The target is a hydrogenase maturation protease from Planctomycetia. Its site is a mostly helical surface where hydrophobic side chains lie among charged ones, and the binder is a nanobody.

Target sequence: MRPTTETNQLGPSIEVQLSDVLEGHVCIVGIGNRHRCDDAAGPQVIDLRRSGTPGVWIDAGVAPENYLELIARAKPDTVLLVDAVDFGGSPGDCRITDINALETAAISTHAGSLRLLGEYLSIRNGVRPWVLAIQPQRIEMGEGLSEPVASTVGRIAVLLSDLLSNRG

Starting nanobody: QVQLQESGGGLVQAGGSLRLSCKASGIVLSLYFMTWYRQAPGKERELVALINRRGSSATVDSVKGRFTISRDNVQNTVYLEMNNLKPEDTAVYYCNALSKNTRREYWGQGTQVTVSS

Predicted complex (target, then binder):
Amino acid sequence: MRPTTETNQLGPSIEVQLSDVLEGHVCIVGIGNRHRCDDAAGPQVIDLRRSGTPGVWIDAGVAPENYLELIARAKPDTVLLVDAVDFGGSPGDCRITDINALETAAISTHAGSLRLLGEYLSIRNGVRPWVLAIQPQRIEMGEGLSEPVASTVGRIAVLLSDLLSNRG
Amino acid sequence: QVQLQESGGGLVQAGGSLRLSCKASGIVLSLYFMTWYRQAPGKERELVALINRRGSSATVDSVKGRFTISRDNVQNTVYLEMNNLKPEDTAVYYCNALSKNTRREYWGQGTQVTVSS
């Protein structure tokens, strides 16, 4: 096995990874600032979900701590946080990662509060959140997602809607 | 026997300040994730502030900038500093301790905070 560019095609697709982590009752939390271009990626995934899709979907904006009790009382089996994270990829790339790994590999303006949120939910509910990280192109003040991020956000919203609806 | 004892509540005028304390006996608080909750009459209990074992903390938006949670592991005590109090902060405030390792949870009995106009 070669540790080169070919290894990209040996890893599971985002579809397979999401199917593997989404178990039982699911809570999807979009995190980000709608007024900072691609930092709206998380909230936009929430906006674009198909009507009637199962699960709890929360637009947490820039203040996910406000929703901790809502998340906890939903008693989810899975919590997926959707956030714009600079993990050194190309704009629109996405990956799923353990919330505790976020600090070591990536820069997010929300990382400190996401770790504290994850620790609370782990202790209170026995669930450890996953992060669906979307690589931004730009996060300065401004409206609208960049084209590569908008494409990924749209695809992710469809994929999550399909995966959650087909489990039923 | 494990006890969490809240103190420092009382009646205060709007704009005033209080410091709540949660002192523990029977456990070592440095091993616990600590949370302050409040419950106003006729309402559900809500989370106000939380602090982990290493001192990282957060507060909910309704109290952000006004309330600060801190811990003093030498005194086995957790604090909630409350500034610029408003009538909507009126509630019974509860301290909560959680341990991941033992999965034990402890609650204090609460302290009343009343903020008058």

Numbering runs sequentially along each chain, not by an antibody scheme. At the start, the binder's Phe33, Leu47, Leu50 and Leu98 cover a patch formed by the target's Leu116, Tyr120 and Ile123. Around it, binder Tyr37 hydrogen-bonds to target Glu69, Tyr120 and Arg124, and binder Asn52 to target Glu119.

All structures here, and all verdicts on whether binding rises, falls or holds, are computed rather than measured. Each trial mutates the best design so far, called the parent.

Trial 1. In the binder's CDR3 loop, Lys100 rests against target Ile123. What does Lys100 to Arg do?

Prediction: Binding is expected to stay about the same, and the parent stands. Arginine also lies against Ile123, so either long side chain seems to serve.

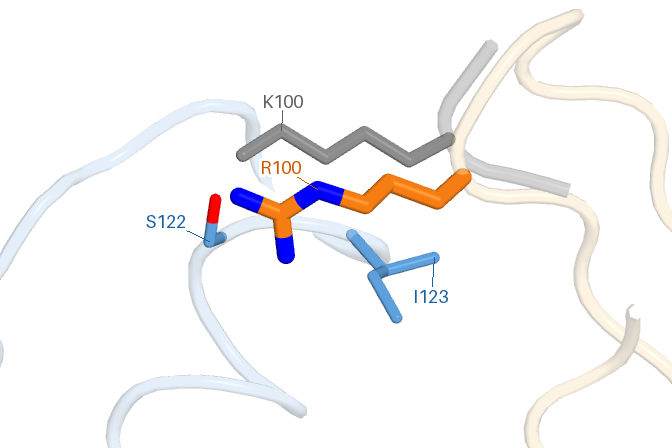
Lys100 to Arg near target Ser122 and Ile123, with the old side chain gray, the new one orange and target residues blue. These views use one predicted model apiece and draw its polar contacts as dashes; a bond that most other predictions lack is treated as absent in the text.

Trial 2. Binder Asn52, in CDR2, touches target Leu116 and hydrogen-bonds to Glu119, while Asn96 in CDR3 has no stable contact. What follows from Asn52 to Lys with Asn96 to Tyr?

Prediction: The pair is predicted to weaken binding greatly and is dropped. The variant cannot be placed reliably on the target, so contacts offer no explanation and neither mutation can be singled out.

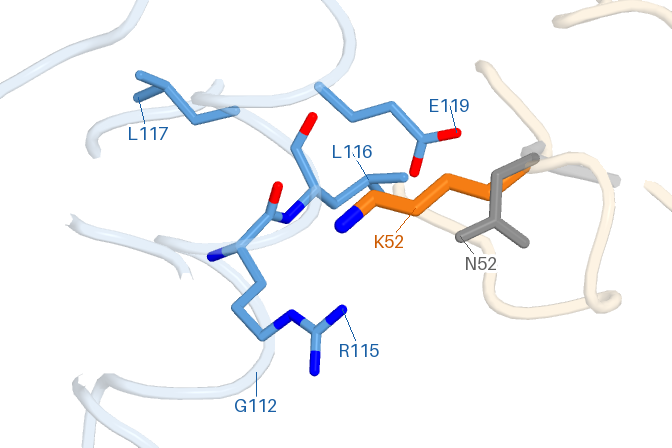
Asn52 to Lys, with the variant laid onto the parent's pose, near target Arg115, Leu116 and Glu119.

Trial 3. Binder Ala58, in CDR2, only grazes target Leu116. How does Ala58 to Met fare?

Prediction: It is predicted to strengthen binding and is carried forward. Methionine reaches target Ser113, Leu116 and Leu117, while binder Leu50 gains contact with target Tyr120, and binder Asp61 with target Ala63. The longer, flexible side chain probably covers hydrophobic surface that alanine leaves open.

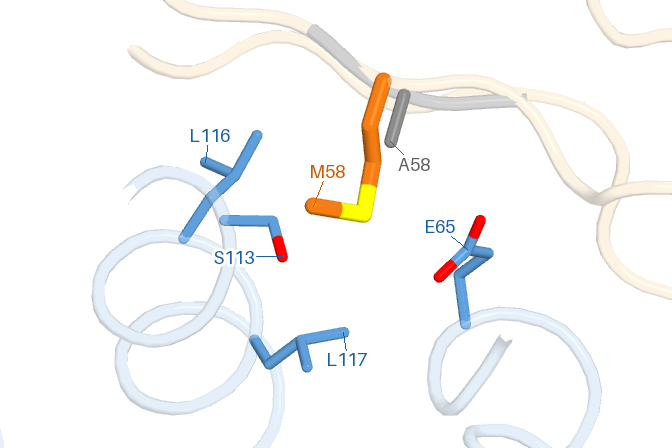
Ala58 to Met among target Glu65, Ser113, Leu116 and Leu117.

Trial 4. Binder Arg54, in CDR2, brushes target Glu119. What about Arg54 to Pro?

Prediction: Weaker binding is expected, so arginine stays. Proline makes no lasting contact. It removes a possible attraction to Glu119 and may also constrain the loop unfavorably.

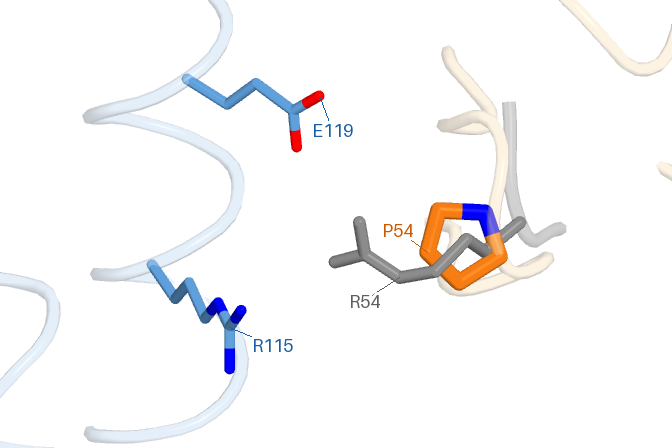
Arg54 to Pro near target Arg115 and Glu119.

Trial 5. Binder Ser56, in CDR2, lightly touches target Leu116, and binder Asn96 now just reaches target Arg124. What happens with Ser56 to Asp plus Asn96 to Ser?

Prediction: Modelled binding hardly changes, and the parent is kept. Asp56 remains marginal and Ser96 has no stable contact. Target Tyr120 trades binder Leu47 for Thr35 and Leu98, and Leu98 leaves target Arg124, shifts that may cancel out.

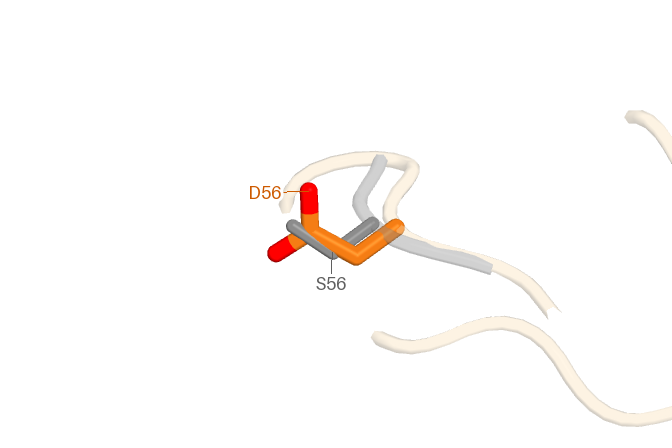
Ser56 to Asp, with no target residue close enough to draw.

Trial 6. Binder Ser56 still skims target Leu116. Does Ser56 to Thr matter?

Prediction: It is predicted to preserve binding and is not adopted. Threonine is just as peripheral, which may explain the tolerance, although binder Leu50 loses contact with target Tyr120.

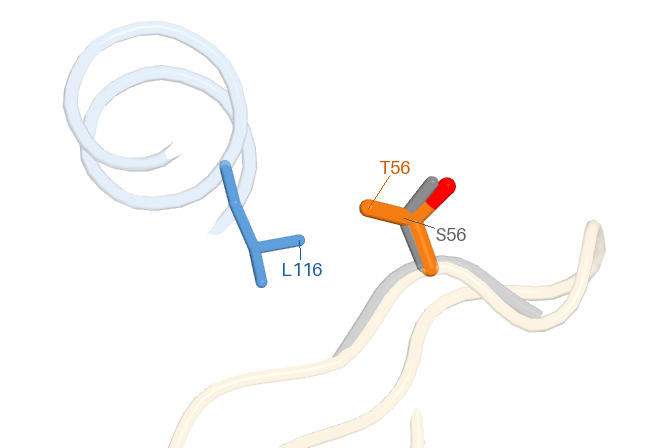
Ser56 to Thr beside target Leu116.

Trial 7. The binder's Ser56 and Ser57 both lie at the fringe of target Leu116. What comes of Ser56 to Gly with Ser57 to Thr?

Prediction: Together they are predicted to weaken binding and are discarded. Both positions remain marginal, but Phe33 in the binder's CDR1 loses its contact with Leu116. A change in loop shape or flexibility, from either mutation, could be responsible.

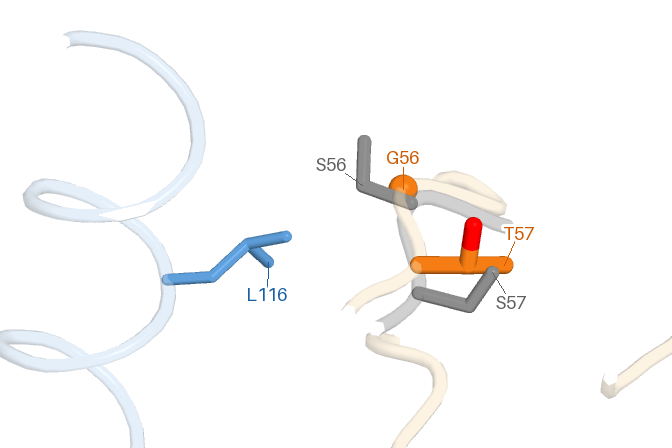
Ser56 to Gly and Ser57 to Thr beside target Leu116.

Trial 8. Binder Ser57 grazes target Leu116, and Glu105 in CDR3 forms a salt bridge with target Arg124. How do Ser57 to Trp and Glu105 to Gln fare together?

Prediction: The pair is predicted to strengthen binding, and both join the parent. Trp57 still only grazes Leu116, Gln105 lies against Arg124, and binder Arg103 gains contact with target Ile123 and Gly126. The salt bridge appears dispensable here, though neither mutation can be credited alone.

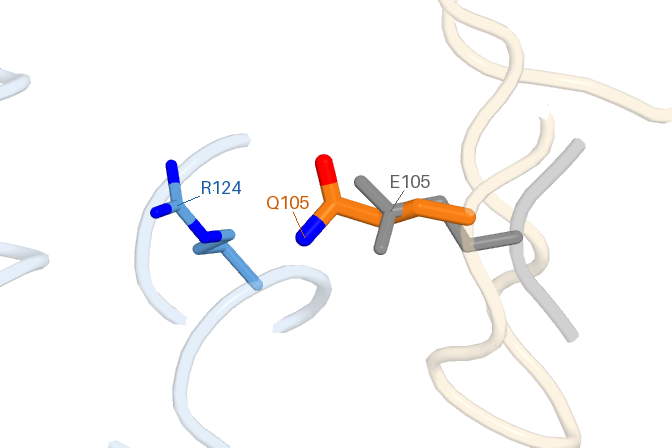
Glu105 to Gln beside target Arg124.

Trial 9. Binder Ser56 brushes target Leu116, while Leu98 in CDR3 sits against target Ile123 and Arg124. What is the effect of Ser56 to Arg with Leu98 to Phe?

Prediction: Computed binding falls sharply, and the parent stays. No trustworthy bound arrangement emerges. A rigid ring might crowd the leucine's space, but the arginine could also be responsible.

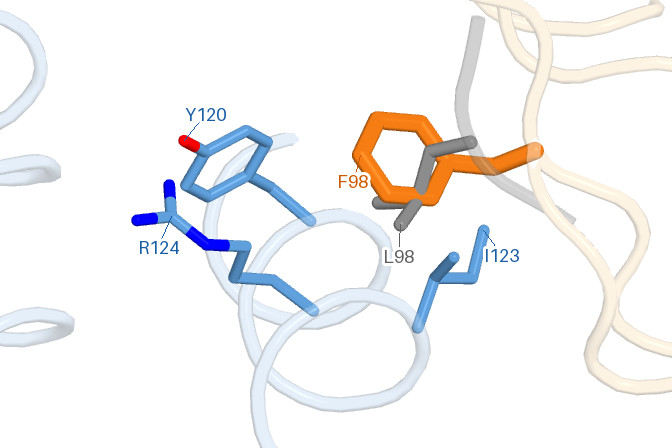
Leu98 to Phe near target Tyr120, Ile123 and Arg124.

Trial 10. Binder Arg103, in CDR3, touches target Ile123, Asn125 and Gly126 and hydrogen-bonds to the Asn125 backbone. What does Arg103 to Leu do?

Prediction: This mutation is predicted to weaken binding and is left behind. Leucine makes no stable contact, although binder Leu47 picks up target Leu68. In this parent, arginine's reach and hydrogen bond to the helix end probably help.

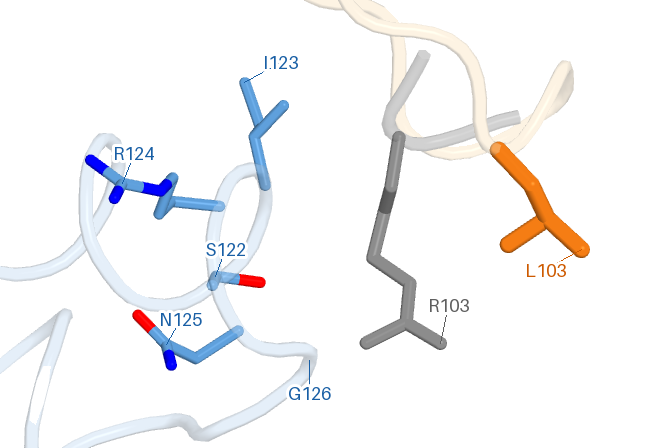
Arg103 to Leu near target Ile123, Asn125 and Gly126.

Trial 11. Binder Asn52 lies against target Leu116 and Glu119, hydrogen-bonding to the latter. What about Asn52 to Asp?

Prediction: Binding is expected to weaken, so asparagine remains. Aspartate keeps the Leu116 contact and forms a salt bridge with target Arg115, which also gains a hydrogen bond to binder Ser56. However, a negative charge replaces a hydrogen-bond donor beside Glu119, which likely outweighs those gains.

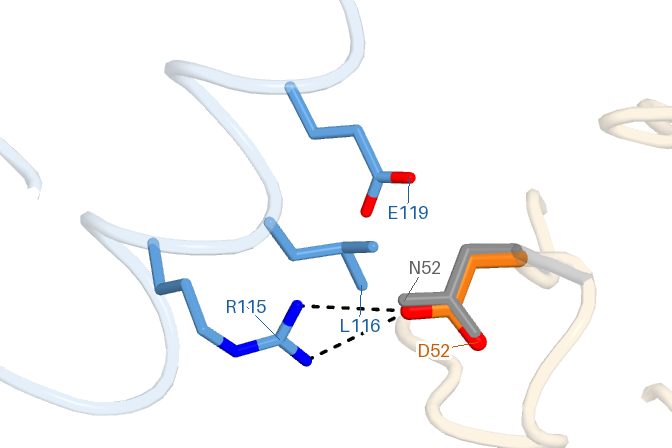
Asn52 to Asp among target Arg115, Leu116 and Glu119.

Trial 12. Binder Leu29, in CDR1, has no lasting contact with the target. What follows from Leu29 to Ser?

Prediction: It is predicted to strengthen binding greatly and gives the new parent. Ser29 makes no stable contact either, but binder Tyr32 now hydrogen-bonds to target Glu119 and lies against it and Ile123. Binder Leu47 loses target Tyr120, and binder Arg103 loses target Gly126. The effect seems indirect, perhaps through how CDR1 settles, and these contacts may not explain its size.

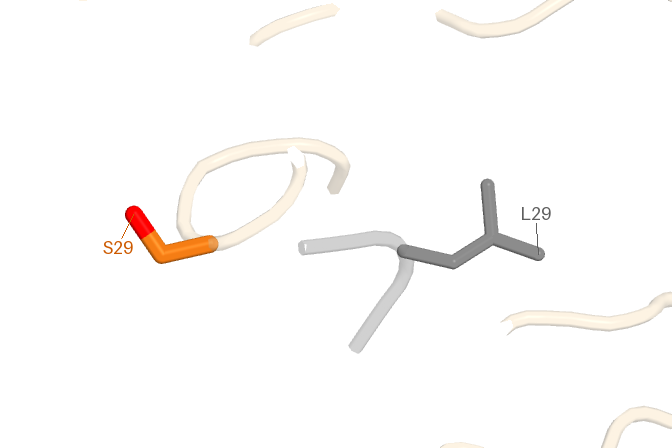
Leu29 to Ser, with the old binder laid onto the new pose and no target residue close enough to draw.

Trial 13. Binder Gln105 rests against target Arg124. How does Gln105 to Asp fare?

Prediction: Modelled binding weakens, and glutamine is retained. Despite a charge complementary to Arg124, aspartate holds no stable contact, probably because it is too short.

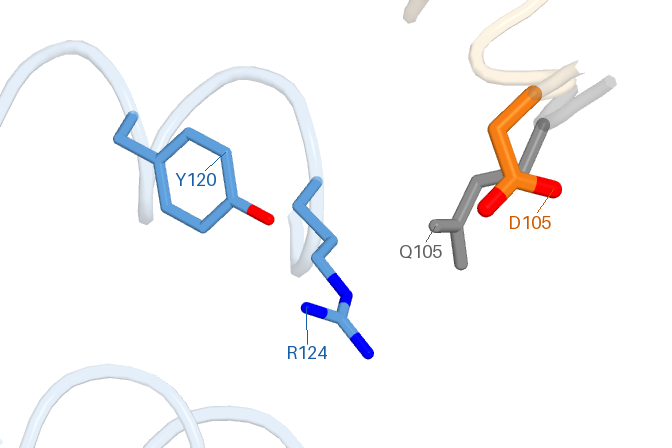
Gln105 to Asp near target Tyr120 and Arg124.

Trial 14. Binder Leu98 now contacts target Tyr120, Ile123 and Arg124. What happens with Leu98 to Ser?

Prediction: The mutation is predicted to weaken binding severely and is rejected. Serine only skims Ile123, though binder Arg103 regains target Gly126. A small polar side chain presumably leaves this hydrophobic surface poorly covered.

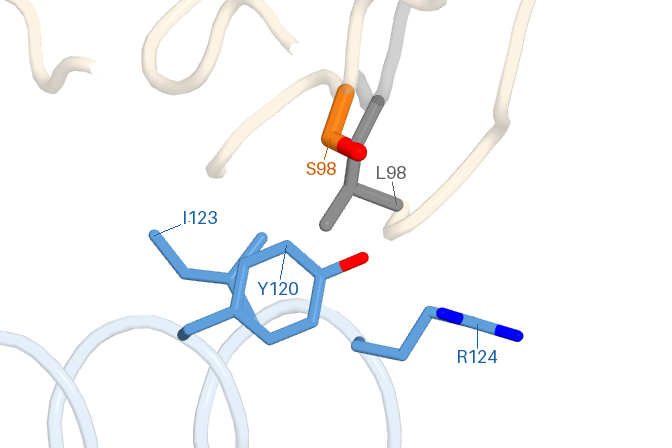
Leu98 to Ser near target Tyr120, Ile123 and Arg124.

Trial 15. Binder Arg103 now rests only on target Ile123. Does Arg103 to Asp matter?

Prediction: Little change in binding is expected, and the parent stands. Aspartate just brushes Ile123, while binder Lys100 and Gln105 lose their contacts with target Ile123 and Arg124, respectively. Arginine already lacks its earlier backbone hydrogen bond, so there may be less to lose than in trial 10.

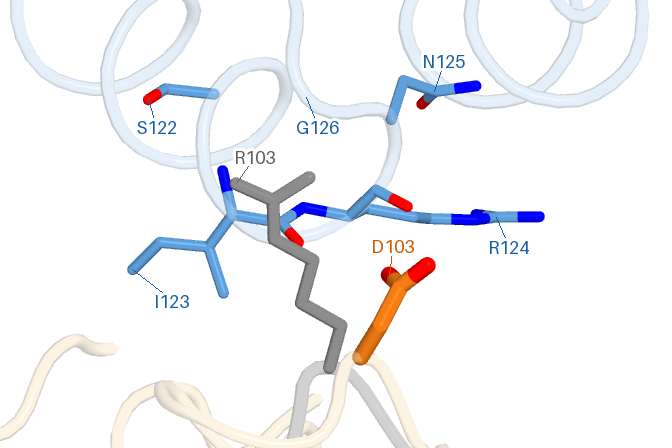
Arg103 to Asp near target Ile123, Arg124 and Asn125.

Trial 16. Binder Leu50, in CDR2, lies against target Leu116 and Tyr120, and binder Arg103 against target Ile123. What comes of Leu50 to Ile with Arg103 to Ile?

Prediction: The combination is predicted to weaken binding and is dropped. Ile50 keeps the same partners, and Ile103 grazes target Ile123 and Arg124. Binder Met58 gains target Leu117, while Lys100 and Gln105 lose their contacts. Those losses are tolerated in trial 15, so the contacts leave the cause unclear.

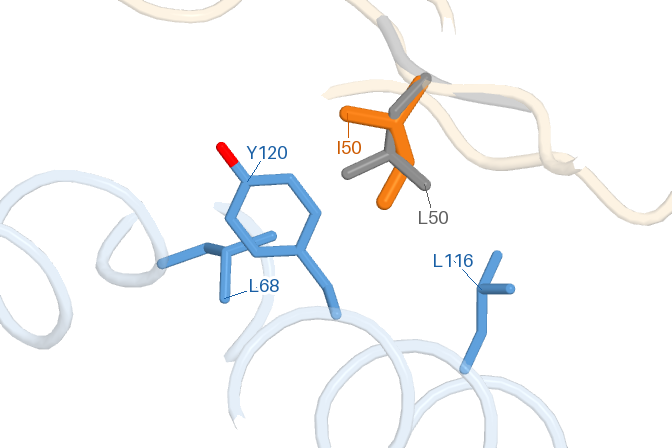
Leu50 to Ile among target Leu68, Leu116 and Tyr120.

Trial 17. Binder Tyr32, in CDR1, hydrogen-bonds to target Glu119 and touches both it and Ile123. What does Tyr32 to Asp do?

Prediction: Computed binding is about level, and tyrosine stays. Aspartate keeps only the Ile123 contact, suggesting that this hydrogen bond to Glu119 is not essential.

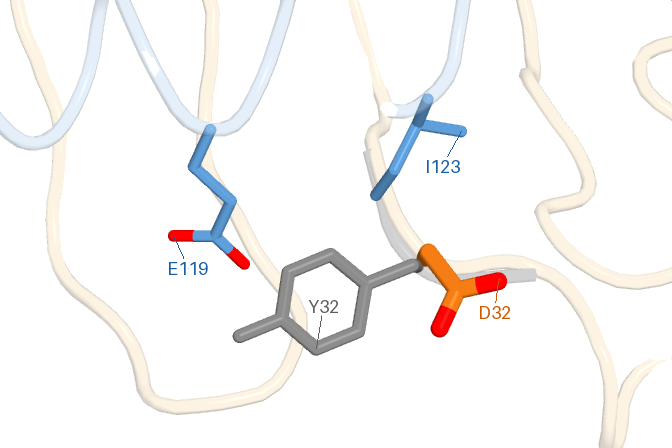
Tyr32 to Asp near target Glu119 and Ile123.

Trial 18. With binder Tyr32 still engaging target Glu119 and Ile123, what about Tyr32 to Gln?

Prediction: It is predicted to preserve binding and is not adopted. Glutamine hydrogen-bonds to Glu119 and touches Ile123, so an aromatic ring seems unnecessary here.

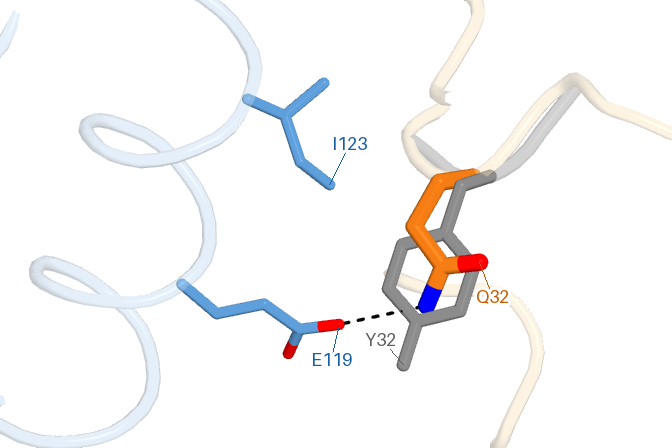
Tyr32 to Gln near target Glu119 and Ile123.

The best design overall comes from trial 12 and carries Leu29 to Ser, Ser57 to Trp, Ala58 to Met and Glu105 to Gln. It is predicted to bind far more strongly than the start, with a confidently modelled interface.

Final nanobody: QVQLQESGGGLVQAGGSLRLSCKASGIVSSLYFMTWYRQAPGKERELVALINRRGSWMTVDSVKGRFTISRDNVQNTVYLEMNNLKPEDTAVYYCNALSKNTRRQYWGQGTQVTVSS

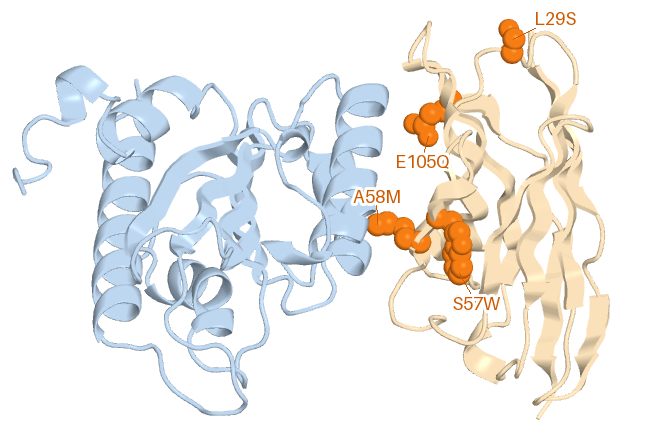
The final complex, with the target pale blue, the binder pale orange and side chains that differ from the start as orange spheres.

The predictions favor hydrophobic cover over the target's Leu116, Tyr120 and Ile123, supplied by the binder's Phe33, Leu50, Met58 and Leu98. The clearest evidence is for leucine at 98 and a long nonpolar side chain at 58. Around that patch they favor neutral amides, with binder Asn52 facing target Glu119 and binder Gln105 reaching target Arg124. Away from direct contact, they strongly prefer serine to leucine at binder position 29.

The binder's framework residues Tyr37, Asp61 and Lys64 add polar links to target Glu69, Asn66 and Glu65, respectively, but are untested. Binder positions 32 and 100 tolerate the substitutions tried.

In the binder, the predictions argue against serine at 98, aspartate at 52 or 105, proline at 54, and leucine at 103 where arginine bonds to the target's backbone. They also caution against adding a salt bridge when the new charge would sit beside a like charge on the target.